# A nanobody against a peptidase inhibitor family I36 protein

The starting design was a nanobody that sat across the strands and neighbouring loops of its target, a peptidase inhibitor family I36 protein from the Bacillus cereus group. None of these binders was made or assayed; structures and binding effects alike were computed.

Target sequence: MFYYEGINDYNNFIMRYGVNTFHEHSNGQGSYFTMSSGDSTNYVGDVWNDRVSSVTIAPRTLIILFSDRNFYGETHRVVNYGNSSKFYTLPRDWSDRTTSIETYNLA

Starting nanobody: QLQLVESGGGLVQAGGSMRLSCAASGSYDNYIMGWHRQAPGKQRELVAAIVSGRPNYDDSVKGRFTISRDNTKNTVYLQMNSLKVEDTAVYYCARLDIGPDGDRYYWGQGTQVTVSS

Here is the predicted structure of the unmutated complex.
């Protein structure tokens, strides 16, 4: 979670525009949560466990979805090599399976 | 089967430095190497990784830890400076191999890092 406290925080936010959105529904609708590229979570929480169905991927970002906590289990990779955000619907066998997430900035 | 071998852990005083190494057997072109850690009673967390030549760091270690990779030795390093008691954990090397038949995530056995006050 990031928080703005002044002009320096605002400038840091602008330089960190790589925000990924994880959607409840396969069409990008419904509830959502966000992660900045480079962030990770070892558990998406009880509310979000097994509920992610689609993702809007920030520019130059790799996302790895895990089926278990603590980065265990099966994985599904989603990648955006482009310079603009990209919407991606998870395949059927990965909808509602995500439990932990790693994201990475690409060069 | 791919094996990851961690080394370099041990006991160090707060403010000190330590370097972890992780050597991988086998050779692949498309893989990601990184370090995770797990403190007692806590969940495992990502510490650092190198992706497409770019290091990625957890906020708690930025400025203190440096990840690097020696492709000629198939080895990734974690240089840990300005160590704090809260850095005490088992540190795991991790590797994600990206391939046409699917991705495979490998974990090392872990190496203990203990930071005393």
């Amino acid at each position: 979670m990031f928080y703005y406290e002044g002009i320096n925080d605002y400038n840091n936010f602008i330089m960190r525009y790589g925000v990924n959105t994880f959607h409840e529904h396969s069409n990008g609708q419904g509830s959502y949560f966000t992660m900045s590229s480079g962030d990770s979570t070892n558990y998406v929480g009880d509310v979000w466990n097994d509920r992610v169905s689609s993702v809007t991927i920030a520019p130059r970002t790799l996302i790895i979805l895990f089926s278990d906590r603590n980065f265990y289990g099966e994985t599904h990779r989603v990648v955006n090599y482009g310079n603009s955000s990209k919407f991606y619907t998870l395949p059927r066998d990965w909808s509602d399976r995500t439990t932990s997430i790693e994201t990475y900035n690409l060069a | 089967q791919l094996q990851l071998v961690e080394s370099g852990g041990g006991l160090v005083q707060a403010g000190g430095s330590m370097r972890l190494s992780c050597a991988a057997s086998g050779s692949y072109d498309n893989y990601i190497m990184g370090w995770h850690r797990q403190a007692p009673g806590k969940q495992r967390e990502l510490v650092a990784a190198i992706v497409s030549g770019r290091p990625n760091y957890d906020d708690s270690v930025k400025g203190r830890f440096t990840i690097s990779r020696d492709n000629t030795k198939n080895t990734v390093y974690l240089q840990m400076n300005s160590l704090k008691v809260e850095d005490t954990a088992v540190y795991y090397c991790a590797r994600l191999d990206i391939g046409p038949d699917g991705d495979r995530y490998y974990w090392g056995q872990g190496t203990q890092v203990t930071v005393s006050s």

Residues are numbered sequentially along each chain, without an antibody numbering scheme. Of the nanobody's three binding loops, CDR1 touched target Leu62, CDR2 lay along the target's C-terminal stretch from Tyr104 to Ala107, and CDR3 met target Ile64, Phe66, Arg77 and Glu102. The framework took part too, notably against the target loop from Asn70 to Tyr72. Each variant was built on the running best and compared with it.

## CDR3 and CDR2 at target Arg77 and the C-terminal stretch

Variant 1 changed aspartate 103 to glutamate in CDR3, where the aspartate formed a salt bridge with target Arg77. Predicted binding was far weaker. The complex could not be modelled reliably, but since the charge was preserved, side-chain length probably mattered.

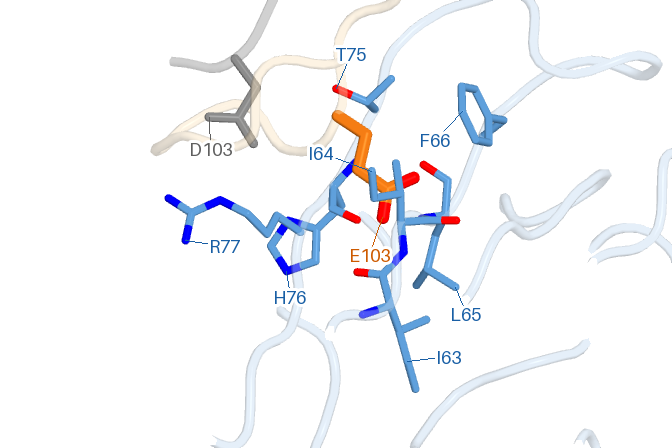
Aspartate 103 (gray) to glutamate (orange), overlaid on the earlier pose, with target residues including Thr75 and Arg77 in blue. Dashes in these pictures mark polar contacts in a single prediction; the description keeps to bonds found in a majority of the models.

Variant 2 made two CDR2 replacements, valine 51 to histidine and arginine 54 to glutamate. The valine had rested on target Tyr104, while the arginine lay along target Asn105 to Ala107 and hydrogen-bonded to the Leu106 backbone. This was a much poorer predicted binder. It had no dependable pose, and neither replacement could be blamed alone.

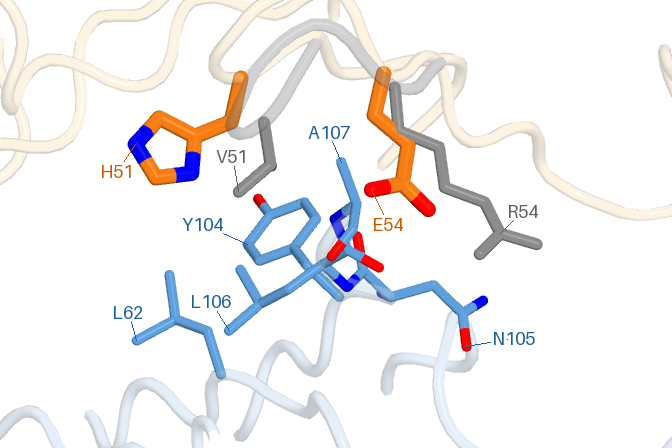
Valine 51 to histidine and arginine 54 to glutamate, overlaid on the earlier pose beside target Tyr104 to Ala107.

Variant 3 changed asparagine 56 to tryptophan. This CDR2 asparagine touched target Tyr104 and hydrogen-bonded to both backbone and side chain of target Asn105. Predicted binding was sharply reduced. The new contacts were uncertain, though a bulky indole would be unlikely to reproduce the small amide's hydrogen bonds.

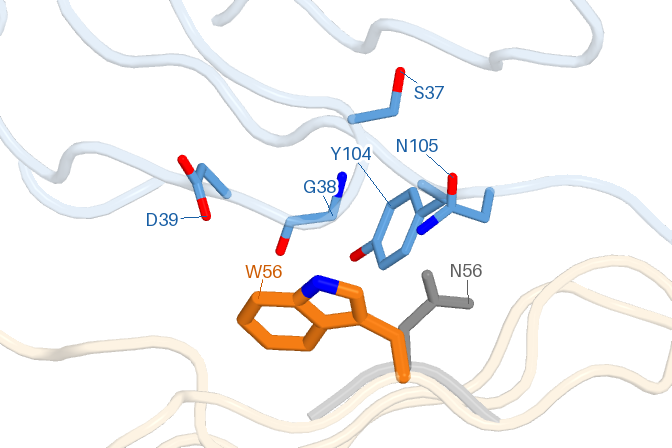
Asparagine 56 to tryptophan, overlaid on the earlier pose near target Tyr104 and Asn105.

Variant 4, valine 51 to isoleucine, added one carbon to a side chain lying against target Tyr104. It underperformed badly in silico. No trustworthy pose emerged; so large an effect suggested that the site had little spare room.

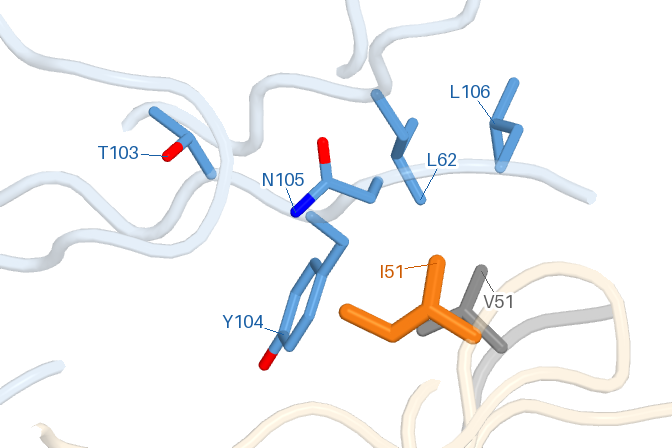
Valine 51 to isoleucine, overlaid on the earlier pose near target Leu62, Tyr104 and Leu106.

Variant 5 altered the same contact with target Tyr104, changing valine 51 to glutamate. It was predicted to destabilize the complex severely. Its placement was unresolved, but a longer, charged side chain plausibly suited this nonpolar spot poorly. The starting design remained the running best.

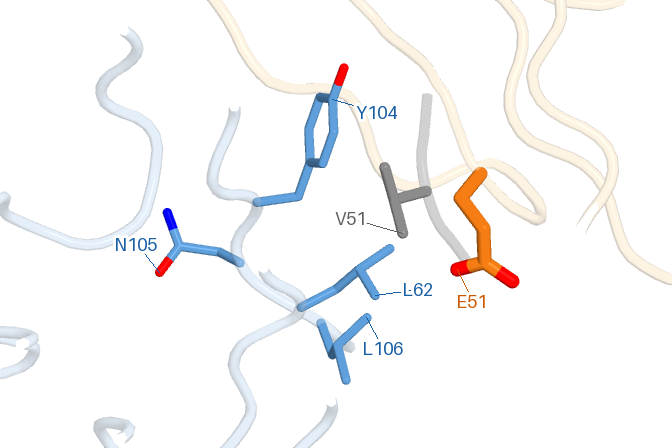
Valine 51 to glutamate, overlaid on the earlier pose near target Leu62 and Tyr104.

Variant 6 combined arginine 54 to methionine with tyrosine 105 to arginine. The old arginine had lain along target Asn105 to Ala107, and the CDR3 tyrosine had touched target Phe66 and hydrogen-bonded to target Glu102. Predicted binding improved, making this the running best. Binder Met54 kept the packing without the backbone hydrogen bond, and binder Arg105 formed a salt bridge with Glu102. Either replacement might have supplied the gain, which came despite binder Asp59 approaching the like-charged target Asp39.

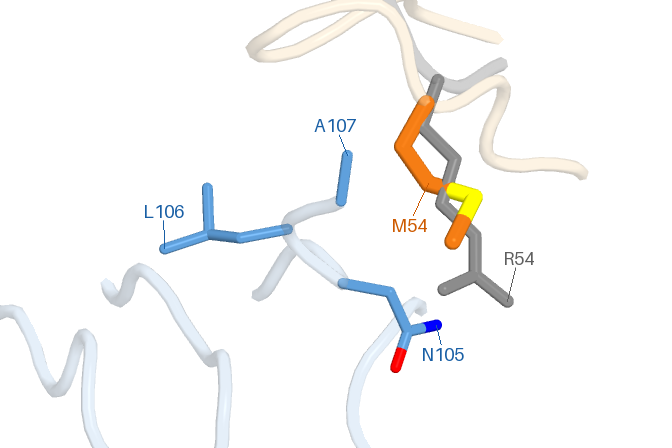
Arginine 54 to methionine, with target Asn105, Leu106 and Ala107.

Variant 7 changed tyrosine 57 to valine and aspartate 103 to glutamate. The CDR2 tyrosine had only grazed target Gly38; the aspartate had a backbone hydrogen bond to target Thr75 besides its salt bridge. Predicted binding was weaker. Binder Val57 made no lasting contact, while Glu103 touched and bonded to target Thr75 and Arg77. The salt bridge survived, so the contacts did not readily explain the loss.

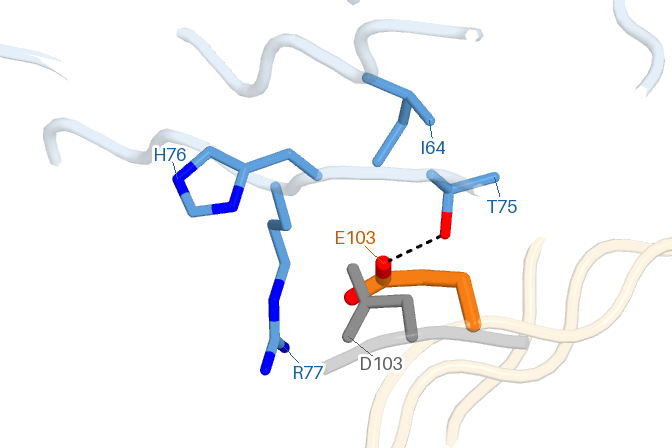
Aspartate 103 to glutamate, with target Thr75 and Arg77.

In variant 8, aspartate 103 to methionine and arginine 105 to isoleucine replaced the charged partners of target Arg77 and Glu102. The result was a far poorer predicted binder, with no reliable pose. Leaving both target charges facing nonpolar groups may have been costly.

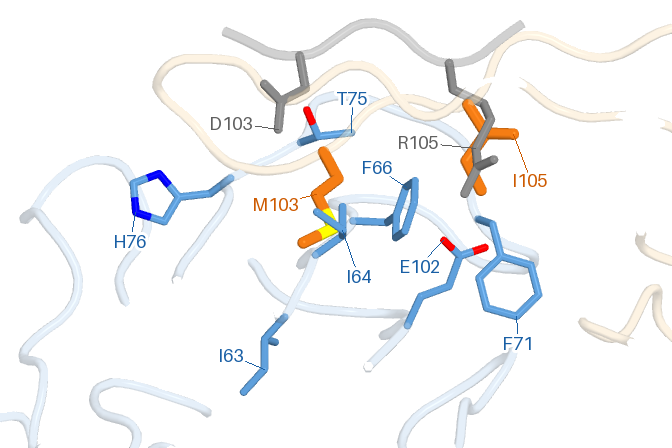
Aspartate 103 to methionine and arginine 105 to isoleucine, overlaid on the earlier pose near target Phe66, Thr75 and Glu102.

Variant 9 changed alanine 49 to tyrosine and valine 51 to isoleucine, both at CDR2 contacts with target Tyr104. Predicted binding was greatly reduced. The model settled on no clear arrangement, perhaps through crowding. Isoleucine alone had already been damaging, so the tyrosine's share was unknown.

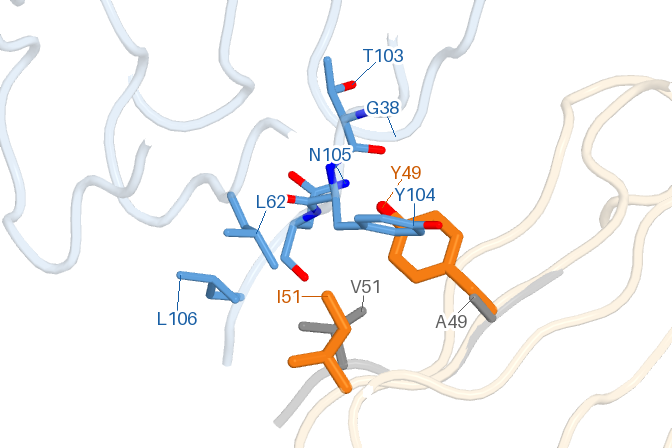
Alanine 49 to tyrosine and valine 51 to isoleucine, overlaid on the earlier pose around target Tyr104.

Variant 10 changed serine 52 to tryptophan, where CDR2 just brushed target Ala107. Predicted binding was essentially unchanged, and serine was retained. The indole reached target Leu62, Tyr81 and Leu106, but binder Met54 lost contact with target Asn105, so gains and losses may have cancelled.

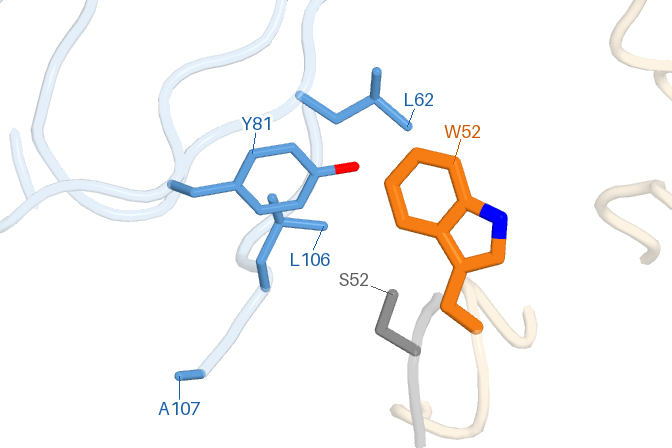
Serine 52 to tryptophan, with target Leu62, Tyr81, Leu106 and Ala107.

Variant 11 paired asparagine 56 to tyrosine with aspartate 103 to tryptophan. The asparagine had hydrogen-bonded to target Asn105, and the aspartate had engaged target Thr75 and Arg77. The pair strongly underperformed in silico and could not be placed with confidence. Large rings presumably substituted poorly for one or both short polar groups.

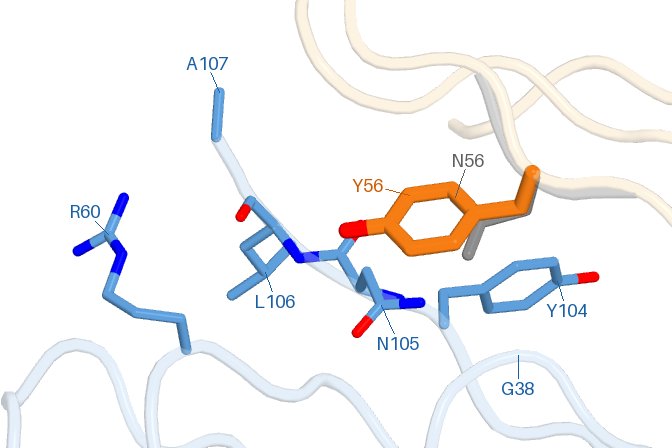
Asparagine 56 to tyrosine, overlaid on the earlier pose near target Tyr104 and Asn105.

## The strand face around target Leu62 and Ile64

Variant 12 changed isoleucine 98 to tryptophan, at a CDR3 position leaning on target Arg77. It was a better predicted binder and became the running best. The tryptophan still lay against Arg77, while binder Ile32 gained contact with target Leu62 and Ile64, and binder Asp103 gained a hydrogen bond to target Thr75. An electron-rich indole suits a positively charged neighbour, which may have accounted for the benefit.

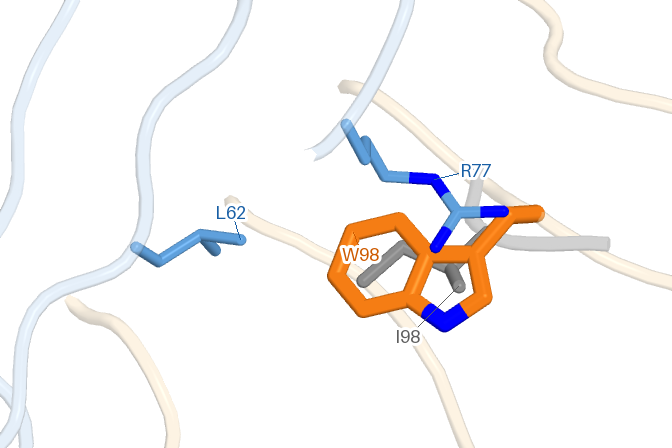
Isoleucine 98 to tryptophan, with target Leu62 and Arg77.

Variant 13 changed asparagine 56 to aspartate, at the hydrogen bonds to target Asn105, and leucine 96 to isoleucine, where CDR3 touched target Ile64. Together they were predicted to destabilize the complex greatly, leaving no credible pose. Aspartate lacks the amide's hydrogen-bond donor and isoleucine branches nearer the backbone; either could have spoiled the fit.

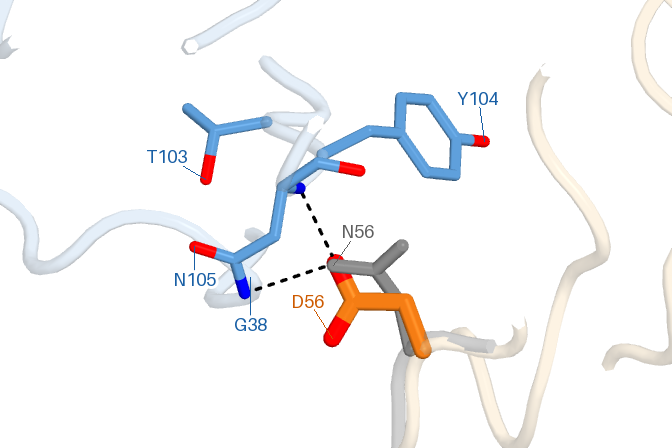
Asparagine 56 to aspartate, with target Tyr104 and Asn105.

Variant 14 carried two CDR1 replacements, tyrosine 28 to serine and isoleucine 32 to valine. The tyrosine had no persistent target contact, whereas the isoleucine touched target Leu62, Ile64 and Tyr104. This variant outperformed the running best in silico and took its place. Binder Ser28 stayed off the target and Val32 kept only Tyr104, but binder Leu96 now reached target Arg77, and Trp98 reached target Leu62. The smaller valine may have let CDR3 settle closer, although its effect was not isolated.

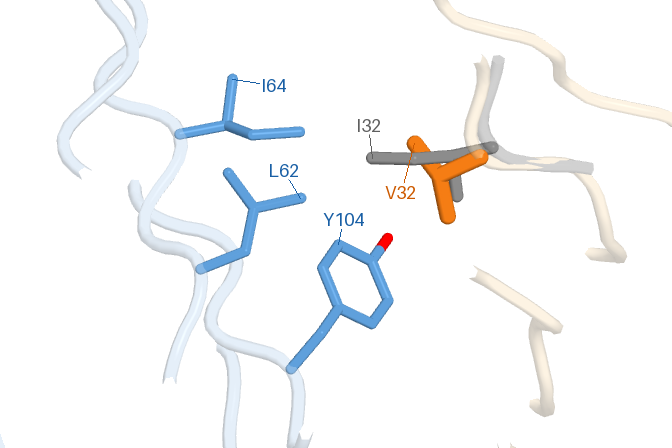
Isoleucine 32 to valine, with target Leu62, Ile64 and Tyr104.

Variant 15 changed valine 32 to phenylalanine and valine 51 to isoleucine. Both valines had touched target Tyr104, and Val51 also met target Leu106. Predicted binding was reduced. Both new side chains contacted target Leu62 and Tyr104, and the phenylalanine added Ile64. Hydrogen bonds shifted elsewhere, and binder Leu96 and Trp98 lost their recently gained contacts, suggesting that the added bulk displaced CDR3.

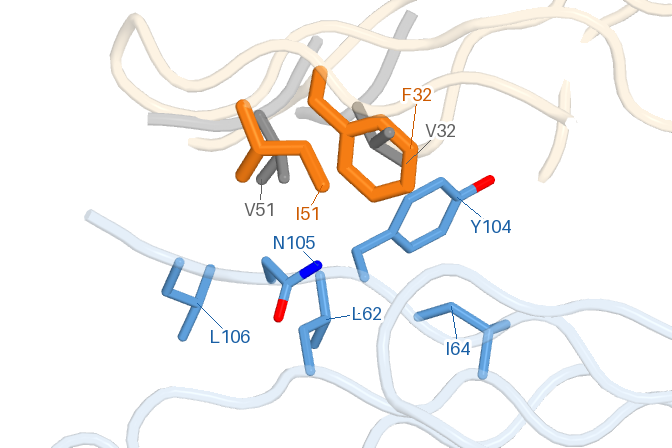
Valine 32 to phenylalanine and valine 51 to isoleucine, with target Leu62, Ile64 and Tyr104.

## CDR3 near target Phe66 and Glu102

Variant 16 changed arginine 105 to histidine. By then the arginine rested on target Phe66 as well as pairing with target Glu102. Predicted binding stayed about the same, and arginine was kept. Histidine retained the Phe66 contact, while binder Leu46 came against Glu102. The salt bridge therefore appeared dispensable in this design.

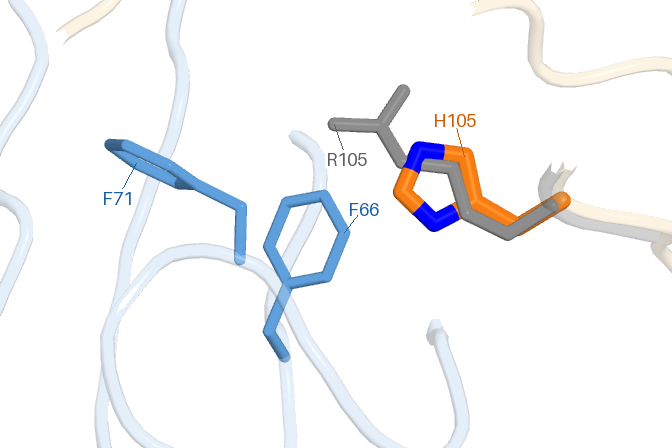
Arginine 105 to histidine, with the old binder overlaid on the new pose near target Phe66 and Phe71.

Variant 17 changed leucine 96 to aspartate, at a contact with target Ile64 and Arg77. Predicted binding was much weaker. No reliable structure resulted, but lost nonpolar packing and a buried charge probably outweighed any attraction to Arg77.

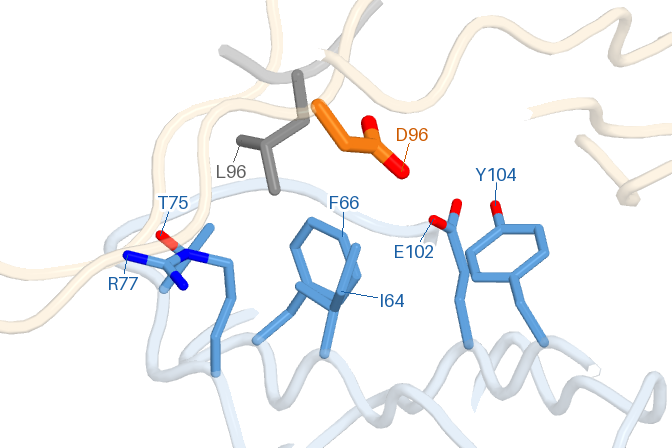
Leucine 96 to aspartate, overlaid on the earlier pose near target Ile64, Arg77 and Glu102.

## The whole interface

The best design overall was variant 14, a far better predicted binder than the start, with a confidently modelled interface. It carried tyrosine 28 to serine, isoleucine 32 to valine, arginine 54 to methionine, isoleucine 98 to tryptophan and tyrosine 105 to arginine.

Final nanobody: QLQLVESGGGLVQAGGSMRLSCAASGSSDNYVMGWHRQAPGKQRELVAAIVSGMPNYDDSVKGRFTISRDNTKNTVYLQMNSLKVEDTAVYYCARLDWGPDGDRRYWGQGTQVTVSS

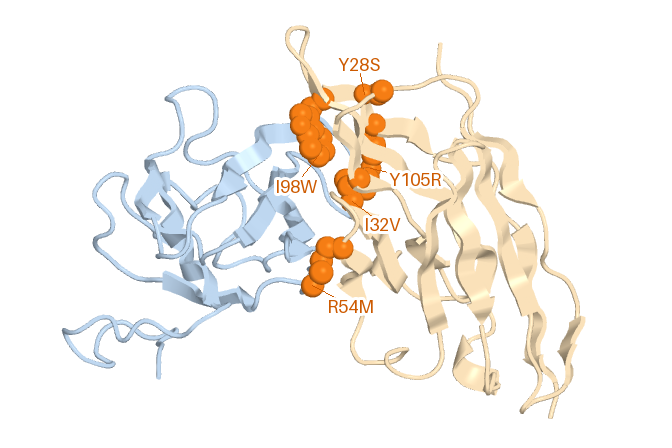
The final complex, with the target pale blue, the binder pale orange and side chains differing from the start as orange spheres.

The predictions favored compact nonpolar binder residues around target Tyr104, namely Val32, Ala49 and, most clearly, Val51, with binder Asn56 hydrogen-bonding to target Asn105. Around target Arg77 they favored nonpolar Leu96, aromatic Trp98 and short, acidic Asp103. Binder position 105 accepted arginine or histidine against target Phe66, position 52 tolerated tryptophan, and Met54 fitted along the target's C-terminus. Framework His36, Gln43, Arg44, Leu46 and Trp107 completed the interface but were never varied.

The predictions argued against extra bulk or charge at binder position 51, large rings at 56, an acidic group at 96 and longer side chains at 103. At positions 51 and 103, even one added carbon could sharply weaken predicted binding.